Side-chain replacements in a nanobody against a Breznakia endonuclease

The target is an endonuclease from an unclassified Breznakia, possibly a single domain of it: MYYIYMIRCSDDSIYTGITNDIDKRMKEHYYKLKQAAKYTKTRDVVSLDALWTAENRSLASKLEYYLKKLSKQEKEVLIKDPLQLPCEEYEYQKDITLEKCLKKEA

The starting binder is this nanobody, numbered sequentially along its chain: EVQLVESGGGLVQAGGSLGLSCSASGLTISTYTLGWYRQAPGKQREFVARIDILGSISYADTVKGRFTISRDNAKNTVYLQMNSLKPEDTAVYYCSSRFLRSTEYWGQGTLVTVSS

All structures and binding changes here are computed predictions, not laboratory measurements.

1. The first design is Y32->F + L100->W. Binder Y32, in the CDR1 loop, only grazes target E74, while L100, in CDR3, nestles among target Y66, L78, Q84 and L85. Judged against the starting nanobody, this variant's predicted hold on the target is looser, and neither replacement is kept. F32 has no lasting contact. W100 hydrogen-bonds to target Y66 and reaches L70, V77 and P86, but binder T31 loses its hydrogen bond to target E74, and binder I53 and F99 let go of target P86 and V77, respectively. The bulky indole may gain its contacts at its neighbours' expense.

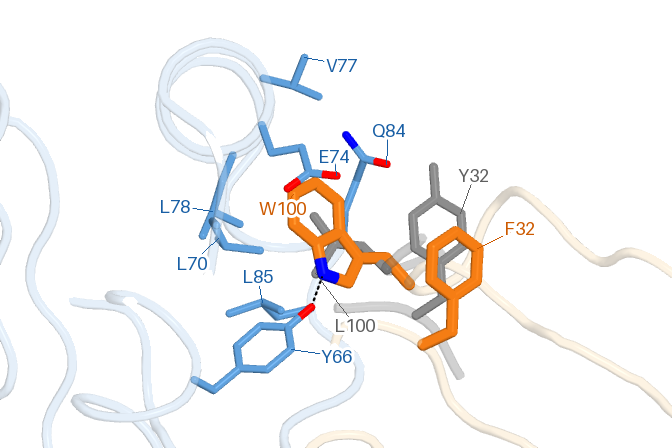
Y32->F + L100->W near target Y66, E74, L78 and Q84, with old side chains gray, new ones orange and target residues blue. Throughout, dashed lines are the polar contacts of just the one model drawn; some don't hold up in repeat predictions, and the text doesn't count them.

2. The next design is I29->V + L54->F. Binder I29, in CDR1, has no stable contact with the target, and L54, in CDR2, rests against target K62, C87 and Y90. With these replacements, the model suggests, the nanobody may well bind more avidly, and this becomes the working design. V29 still has no regular partner, while F54 keeps the leucine's contacts and adds target L63 and Y66, although binder I53 loses target P86. The larger ring plausibly covers this partly aromatic patch better, but V29 could also contribute indirectly.

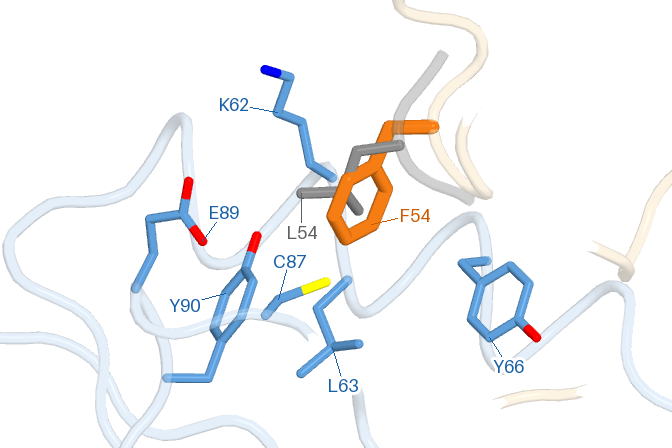
L54->F among target K62, L63, Y66, C87 and Y90.

3. L100->A + R101->F alters adjacent CDR3 residues. In the working design, L100 touches target Y66, L78 and Q84 through P86. Binder R101 lies along target Q84 and P86, pairs backbone to backbone with Q84, and hydrogen-bonds to the main chain of L83 and L85. The pair is annotated as strongly affinity-reducing in the prediction and is dropped. No reliable arrangement of the complex emerges. Alanine gives up most of leucine's nonpolar surface, and a phenyl ring cannot donate arginine's hydrogen bonds, so either loss could be responsible.

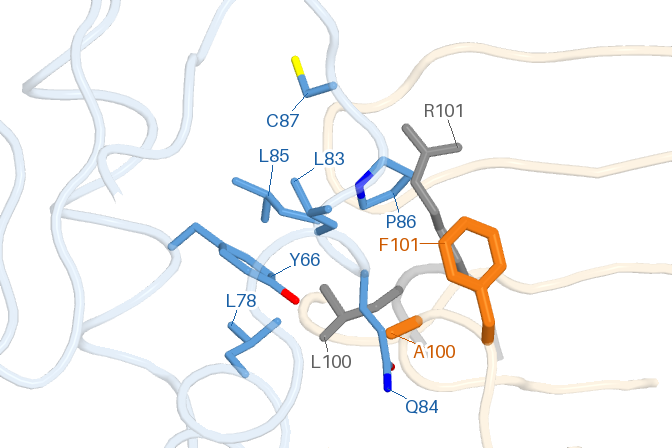
L100->A + R101->F beside target Y66, L78 and L83 through C87.

4. In F54->Y + L100->V, the outgoing phenylalanine contacts target K62, L63, Y66, C87 and Y90, and the leucine sits between target Y66, L78 and the Q84 loop. Under this variant, interaction with the target is expected to be heavily disfavoured, so the working design stands. The nanobody cannot be placed with confidence. Tyrosine's hydroxyl may be costly to bury, or the shorter, beta-branched valine may not reach the surface that leucine covers.

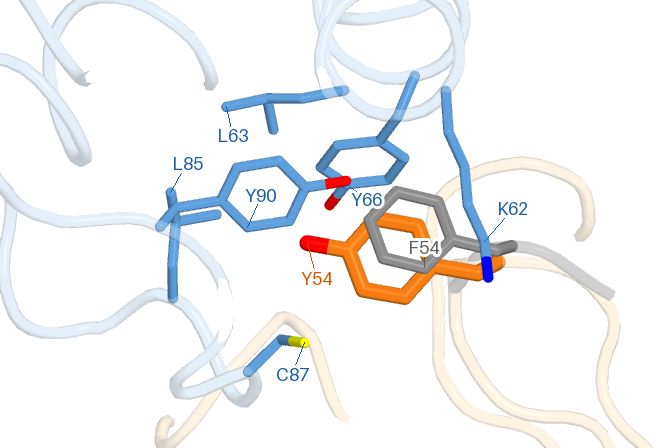
F54->Y with target K62, L63, Y66, C87 and Y90.

5. T31->N + L100->F changes the same leucine together with a CDR1 threonine. Binder T31 touches target Y66, K69 and L70, and hydrogen-bonds to E74 and, through its backbone, to Y66. The calculations indicate that this pair strongly disfavours complex formation, and it is discarded. There is no dependable structure to inspect. Asparagine lacks threonine's methyl group, and a rigid ring at position 100 may fit poorly, as suspected for tryptophan.

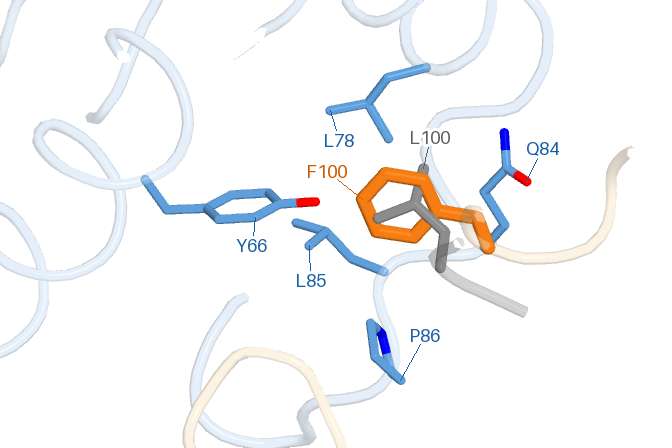
L100->F with target Y66, L78, Q84, L85 and P86.

6. I57->T + R98->I replaces one residue in CDR2 and one in CDR3, neither in sustained contact with the target. As modelled, the pair appears to compromise binding severely and is not kept. The binding geometry becomes uncertain, and the contacts do not explain why. One possibility is that these residues support the shape of the binder's own loops.

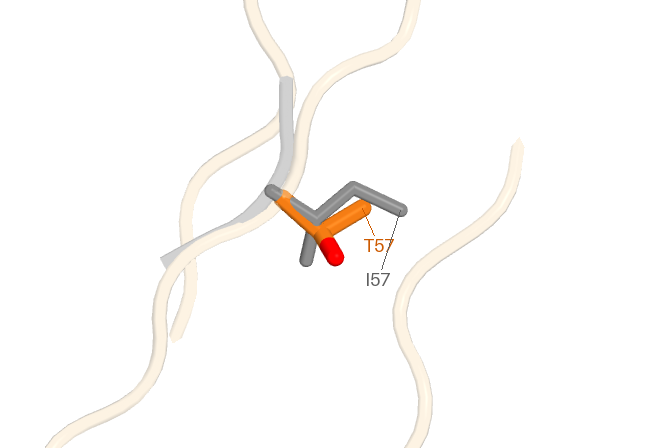
I57->T, with the variant overlaid on the earlier design's pose and no target residue near enough to draw.

7. Y32->N + S102->R changes two peripheral residues: binder Y32 brushes target E74, and S102, in CDR3, brushes target Q84. Against the working design, the variant's predicted hold is firmer, and both replacements are carried forward. N32 makes no persistent contact, whereas R102 lies against target V77 and Q84. Target P86 regains contact with binder I53 and loses it with binder L100. Arginine's long chain probably reaches surface that serine cannot, though removing the tyrosine may also help.

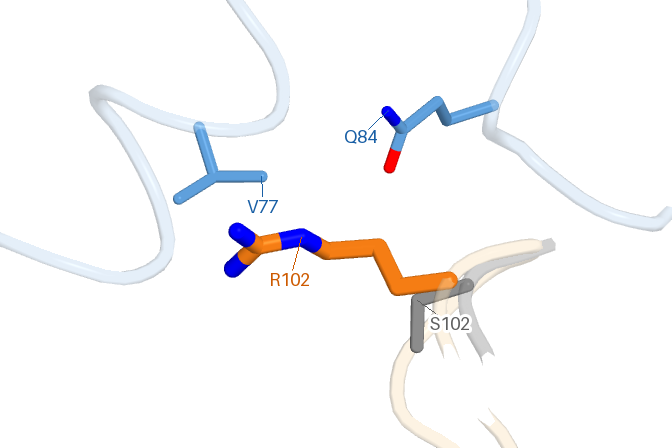
S102->R beside target V77 and Q84.

8. Next comes T31->I + S58->N. Binder T31 now touches target K69, L70 and E74, with its hydrogen bonds to Y66 and E74 intact, while S58, in CDR2, has no regular partner. Interaction with the target is predicted to be strongly disfavoured, and the pair is set aside. I31 makes neither hydrogen bond and meets target Y66, L70, L78 and Q84. Because L78 and Q84 ordinarily meet CDR3, the nanobody seems to have shifted on the target, and either replacement could be the cause.

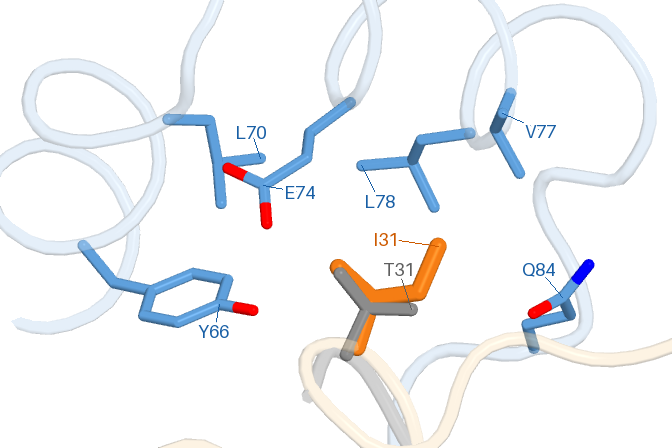
T31->I near target Y66, L70, L78 and Q84, with the old binder overlaid on the new pose.

9. F54->M + L100->F removes a ring from beside target K62, Y66, C87 and Y90, and adds one where leucine meets target Y66, L78, Q84 and L85. By prediction, this nanobody may well bind far less avidly, so the working design is unchanged. The model finds no convincing placement. Flexible methionine may be a poor substitute for a flat ring, and F100, shared with design 5, is again a suspect.

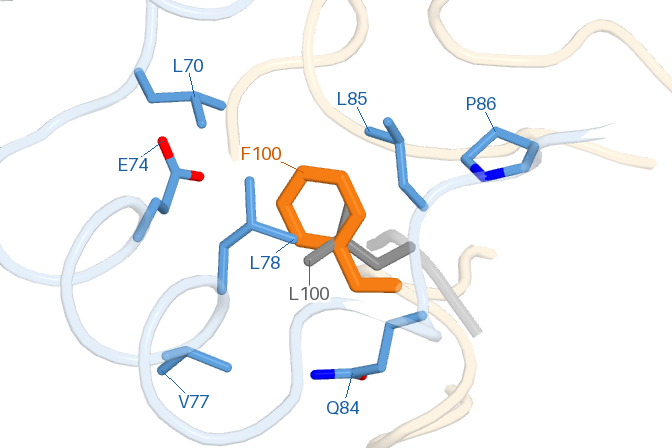
L100->F among target L70, V77, L78, Q84 and L85.

10. R101->I + R102->T replaces neighbouring CDR3 arginines. R101 hydrogen-bonds to the target backbone from L83 to L85, and R102 leans on target V77 and Q84. The computed annotation is strongly affinity-reducing, and both arginines stay. I101 retains the backbone pairing with target Q84 and still touches Q84 and P86, but the bonds to L83 and L85 vanish. T102 only skims target Q84. Main-chain pairing can thus survive a replacement, while the arginines' reach and hydrogen-bond donors probably supply additional grip.

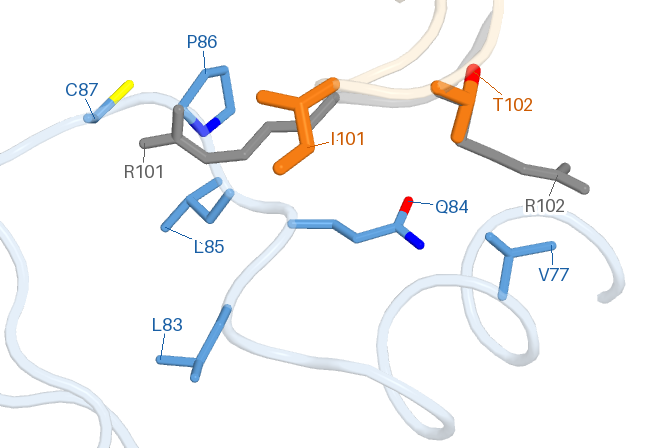
R101->I + R102->T with target V77 and L83 through C87.

11. In S30->L + F99->E, the CDR1 serine hydrogen-bonds through its backbone to target K69, and the CDR3 phenylalanine covers target L70, E74 and V77. The calculations indicate that the pair greatly disfavours complex formation, and it is dropped. No trustworthy bound structure results. Glutamate would put a negative charge beside target E74 and against nonpolar side chains, a likely penalty, although L30 may add its own.

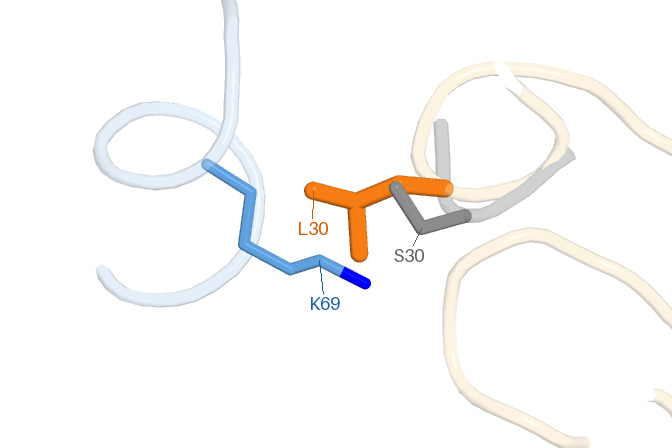
S30->L near target K69, with the variant superimposed on the earlier design's pose.

12. F99->G + R101->Q replaces the same ring over target L70, E74 and V77, along with the arginine that engages target L83 through P86. In the model, this appears to weaken binding greatly, and neither replacement is adopted. The nanobody's position is left unresolved. Glycine removes the side chain and may loosen CDR3, while glutamine is shorter than arginine and uncharged.

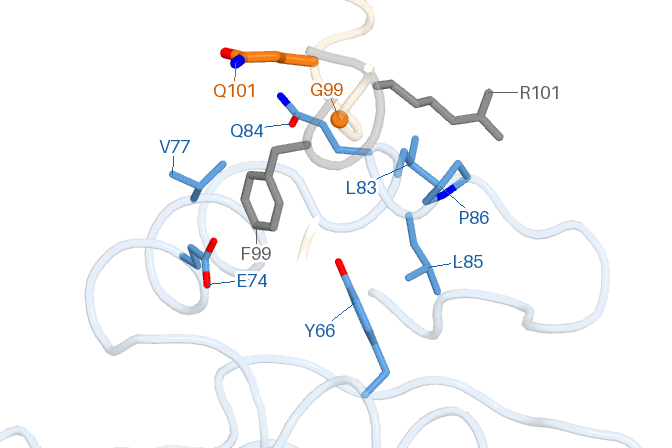
F99->G + R101->Q near target E74, V77 and L83 through P86, with the variant overlaid on the earlier design's pose.

13. T31->K + R101->Q combines that replacement at the target's L83 to P86 stretch with one at the threonine bonded to target Y66 and E74. Compared with the working design, the predicted hold is looser, so the pair is not kept. K31 preserves the backbone bond to target Y66, hydrogen-bonds to the K69 backbone and forms a salt bridge with E74. Q101 keeps the pairing with target Q84 but lacks the bonds to L83 and L85. Binder F99 loses target V77, and framework R71 no longer sits close to the like-charged target K69. The losses in CDR3 may outweigh the seemingly better electrostatics.

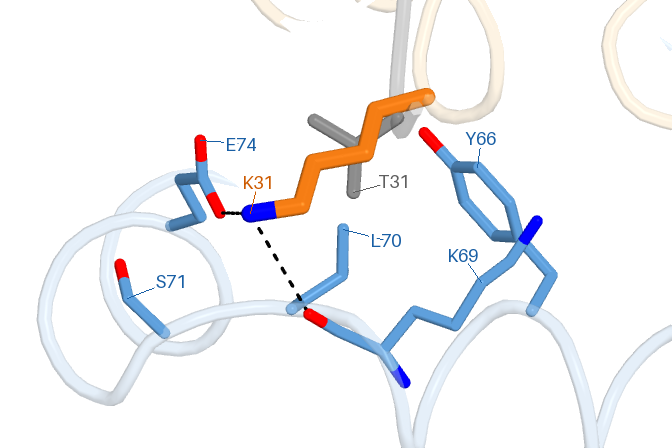
T31->K with target Y66, K69, L70 and E74.

14. F54->R + R101->Y replaces the ring against target K62, Y66, C87 and Y90, and the arginine along target L83 through P86. Under this variant, interaction is expected to be sharply disfavoured, and the working design remains. No well-defined complex is predicted. R54 would bring positive charge close to target K62, and tyrosine is unlikely to reproduce arginine's hydrogen-bond geometry.

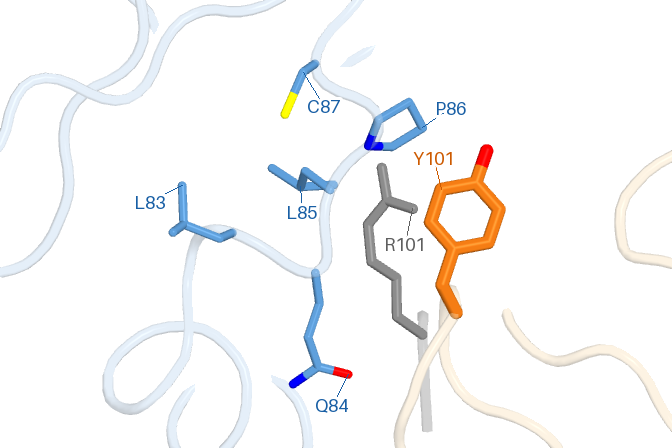
R101->Y beside target L83 through C87.

15. T28->L + S30->T lies wholly in CDR1, where T28 lightly touches target E74 and the S30 backbone bonds to target K69. With this pair, the nanobody is predicted to bind much less avidly, and it is set aside. Its placement is unreliable, and the old contacts offer little explanation. Added bulk or beta-branching might distort the loop.

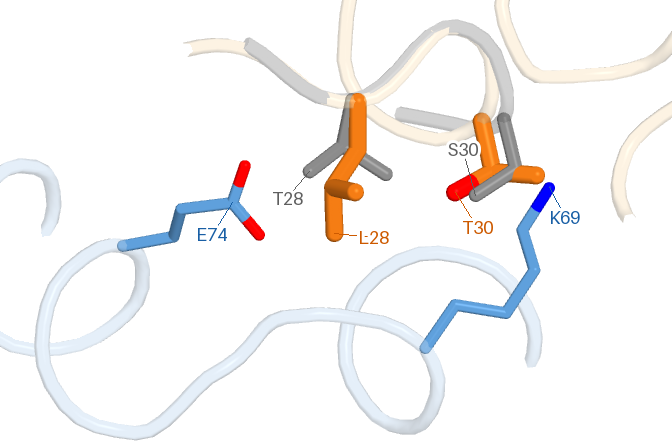
T28->L + S30->T near target K69 and E74, with the variant superimposed on the earlier design's pose.

16. In I53->L + R101->M, the CDR2 isoleucine sits against target Y66, P86 and C87, and the arginine bonds to the adjoining target backbone. The prediction marks the pair as strongly affinity-reducing, so it is discarded. New contacts cannot be read with confidence. Methionine is long but has no side-chain hydrogen-bond donor, and leucine's different branching may also spoil the fit.

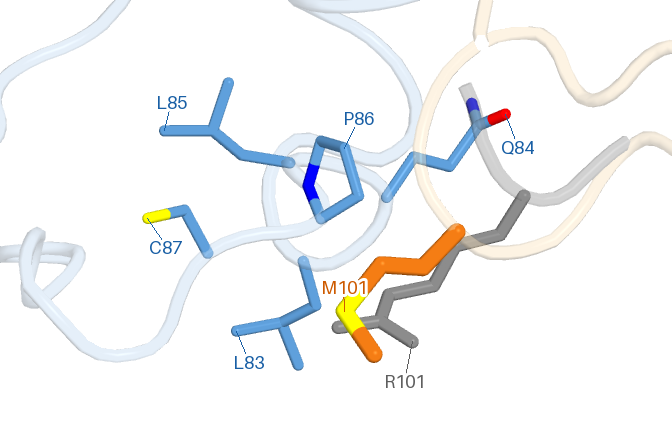
R101->M with target L83 through C87.

17. I53->V + L100->T shortens two nonpolar side chains around target Y66. I53 also touches target P86 and C87, and L100 touches target L78, Q84 and L85. Complex formation is calculated to be strongly disfavoured, and both old residues stay. The model settles on no clear binding mode. The smaller side chains probably leave gaps, and threonine brings a hydroxyl into largely nonpolar surroundings.

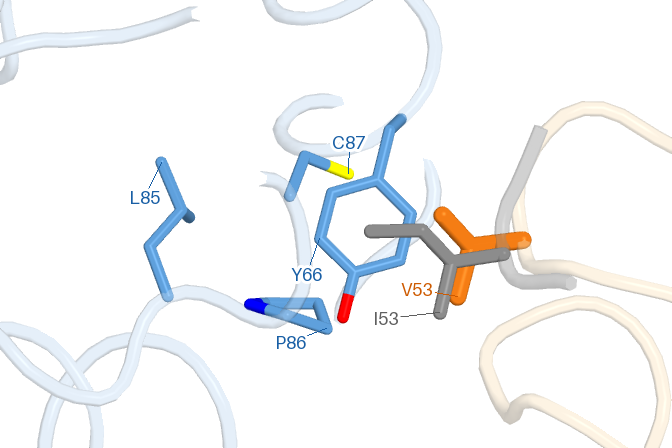
I53->V beside target Y66, L85, P86 and C87.

18. T28->N + T31->I replaces two CDR1 threonines. T28 grazes target E74, while T31 contacts target K69, L70 and E74 and hydrogen-bonds to Y66 and E74. As modelled, the pair appears to boost binding, and both replacements are kept. N28 has no lasting contact. I31 gives up the bond to target E74, keeps the backbone bond to Y66, and rests against Y66, K69, L70 and E74. Extra nonpolar contact may repay the lost bond. Yet the same isoleucine, paired with S58->N, fares far worse in design 8, so the partner replacement seems to matter and I31 cannot take sole credit.

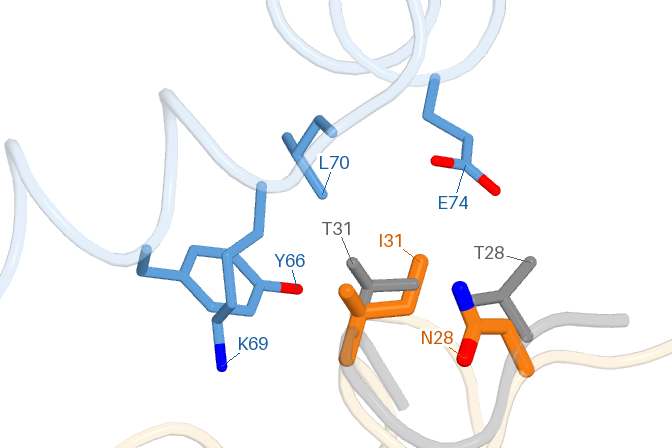
T28->N + T31->I with target Y66, K69, L70 and E74.

Design 18 is the best overall and is predicted to bind far better than the starting nanobody, with a confidently modelled interface. It carries T28->N + I29->V + T31->I + Y32->N + L54->F + S102->R.

Its sequence is: EVQLVESGGGLVQAGGSLGLSCSASGLNVSINTLGWYRQAPGKQREFVARIDIFGSISYADTVKGRFTISRDNAKNTVYLQMNSLKPEDTAVYYCSSRFLRRTEYWGQGTLVTVSS

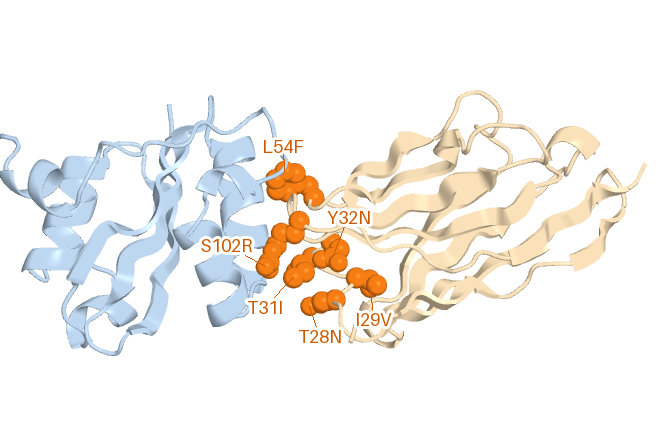
The whole final complex, with the target pale blue, the binder pale orange and side chains that differ from the start as orange spheres.

Against this target, the predictions favour closely fitted nonpolar side chains around target Y66 and the nearby helical surface. On the binder, that means isoleucine at 53, phenylalanine at 54, phenylalanine at 99 over target L70 and V77, and leucine at 100 against target L78. Every design with a smaller or aromatic residue at 100 fares worse. Binder position 31 accommodates threonine or, alongside N28, isoleucine, with the backbone at 30 and 31 bonded to target K69 and Y66.

The predictions also favour arginine at binder position 101, to hydrogen-bond with the backbone of target L83 and L85, and a long side chain such as arginine at 102, to reach target V77 and Q84. They argue against giving up these arginines, placing charge at 54 or 99, trimming the nonpolar contacts, or assuming that residues away from the interface are free to change. Because all replacements come in pairs, each single-position preference remains an inference.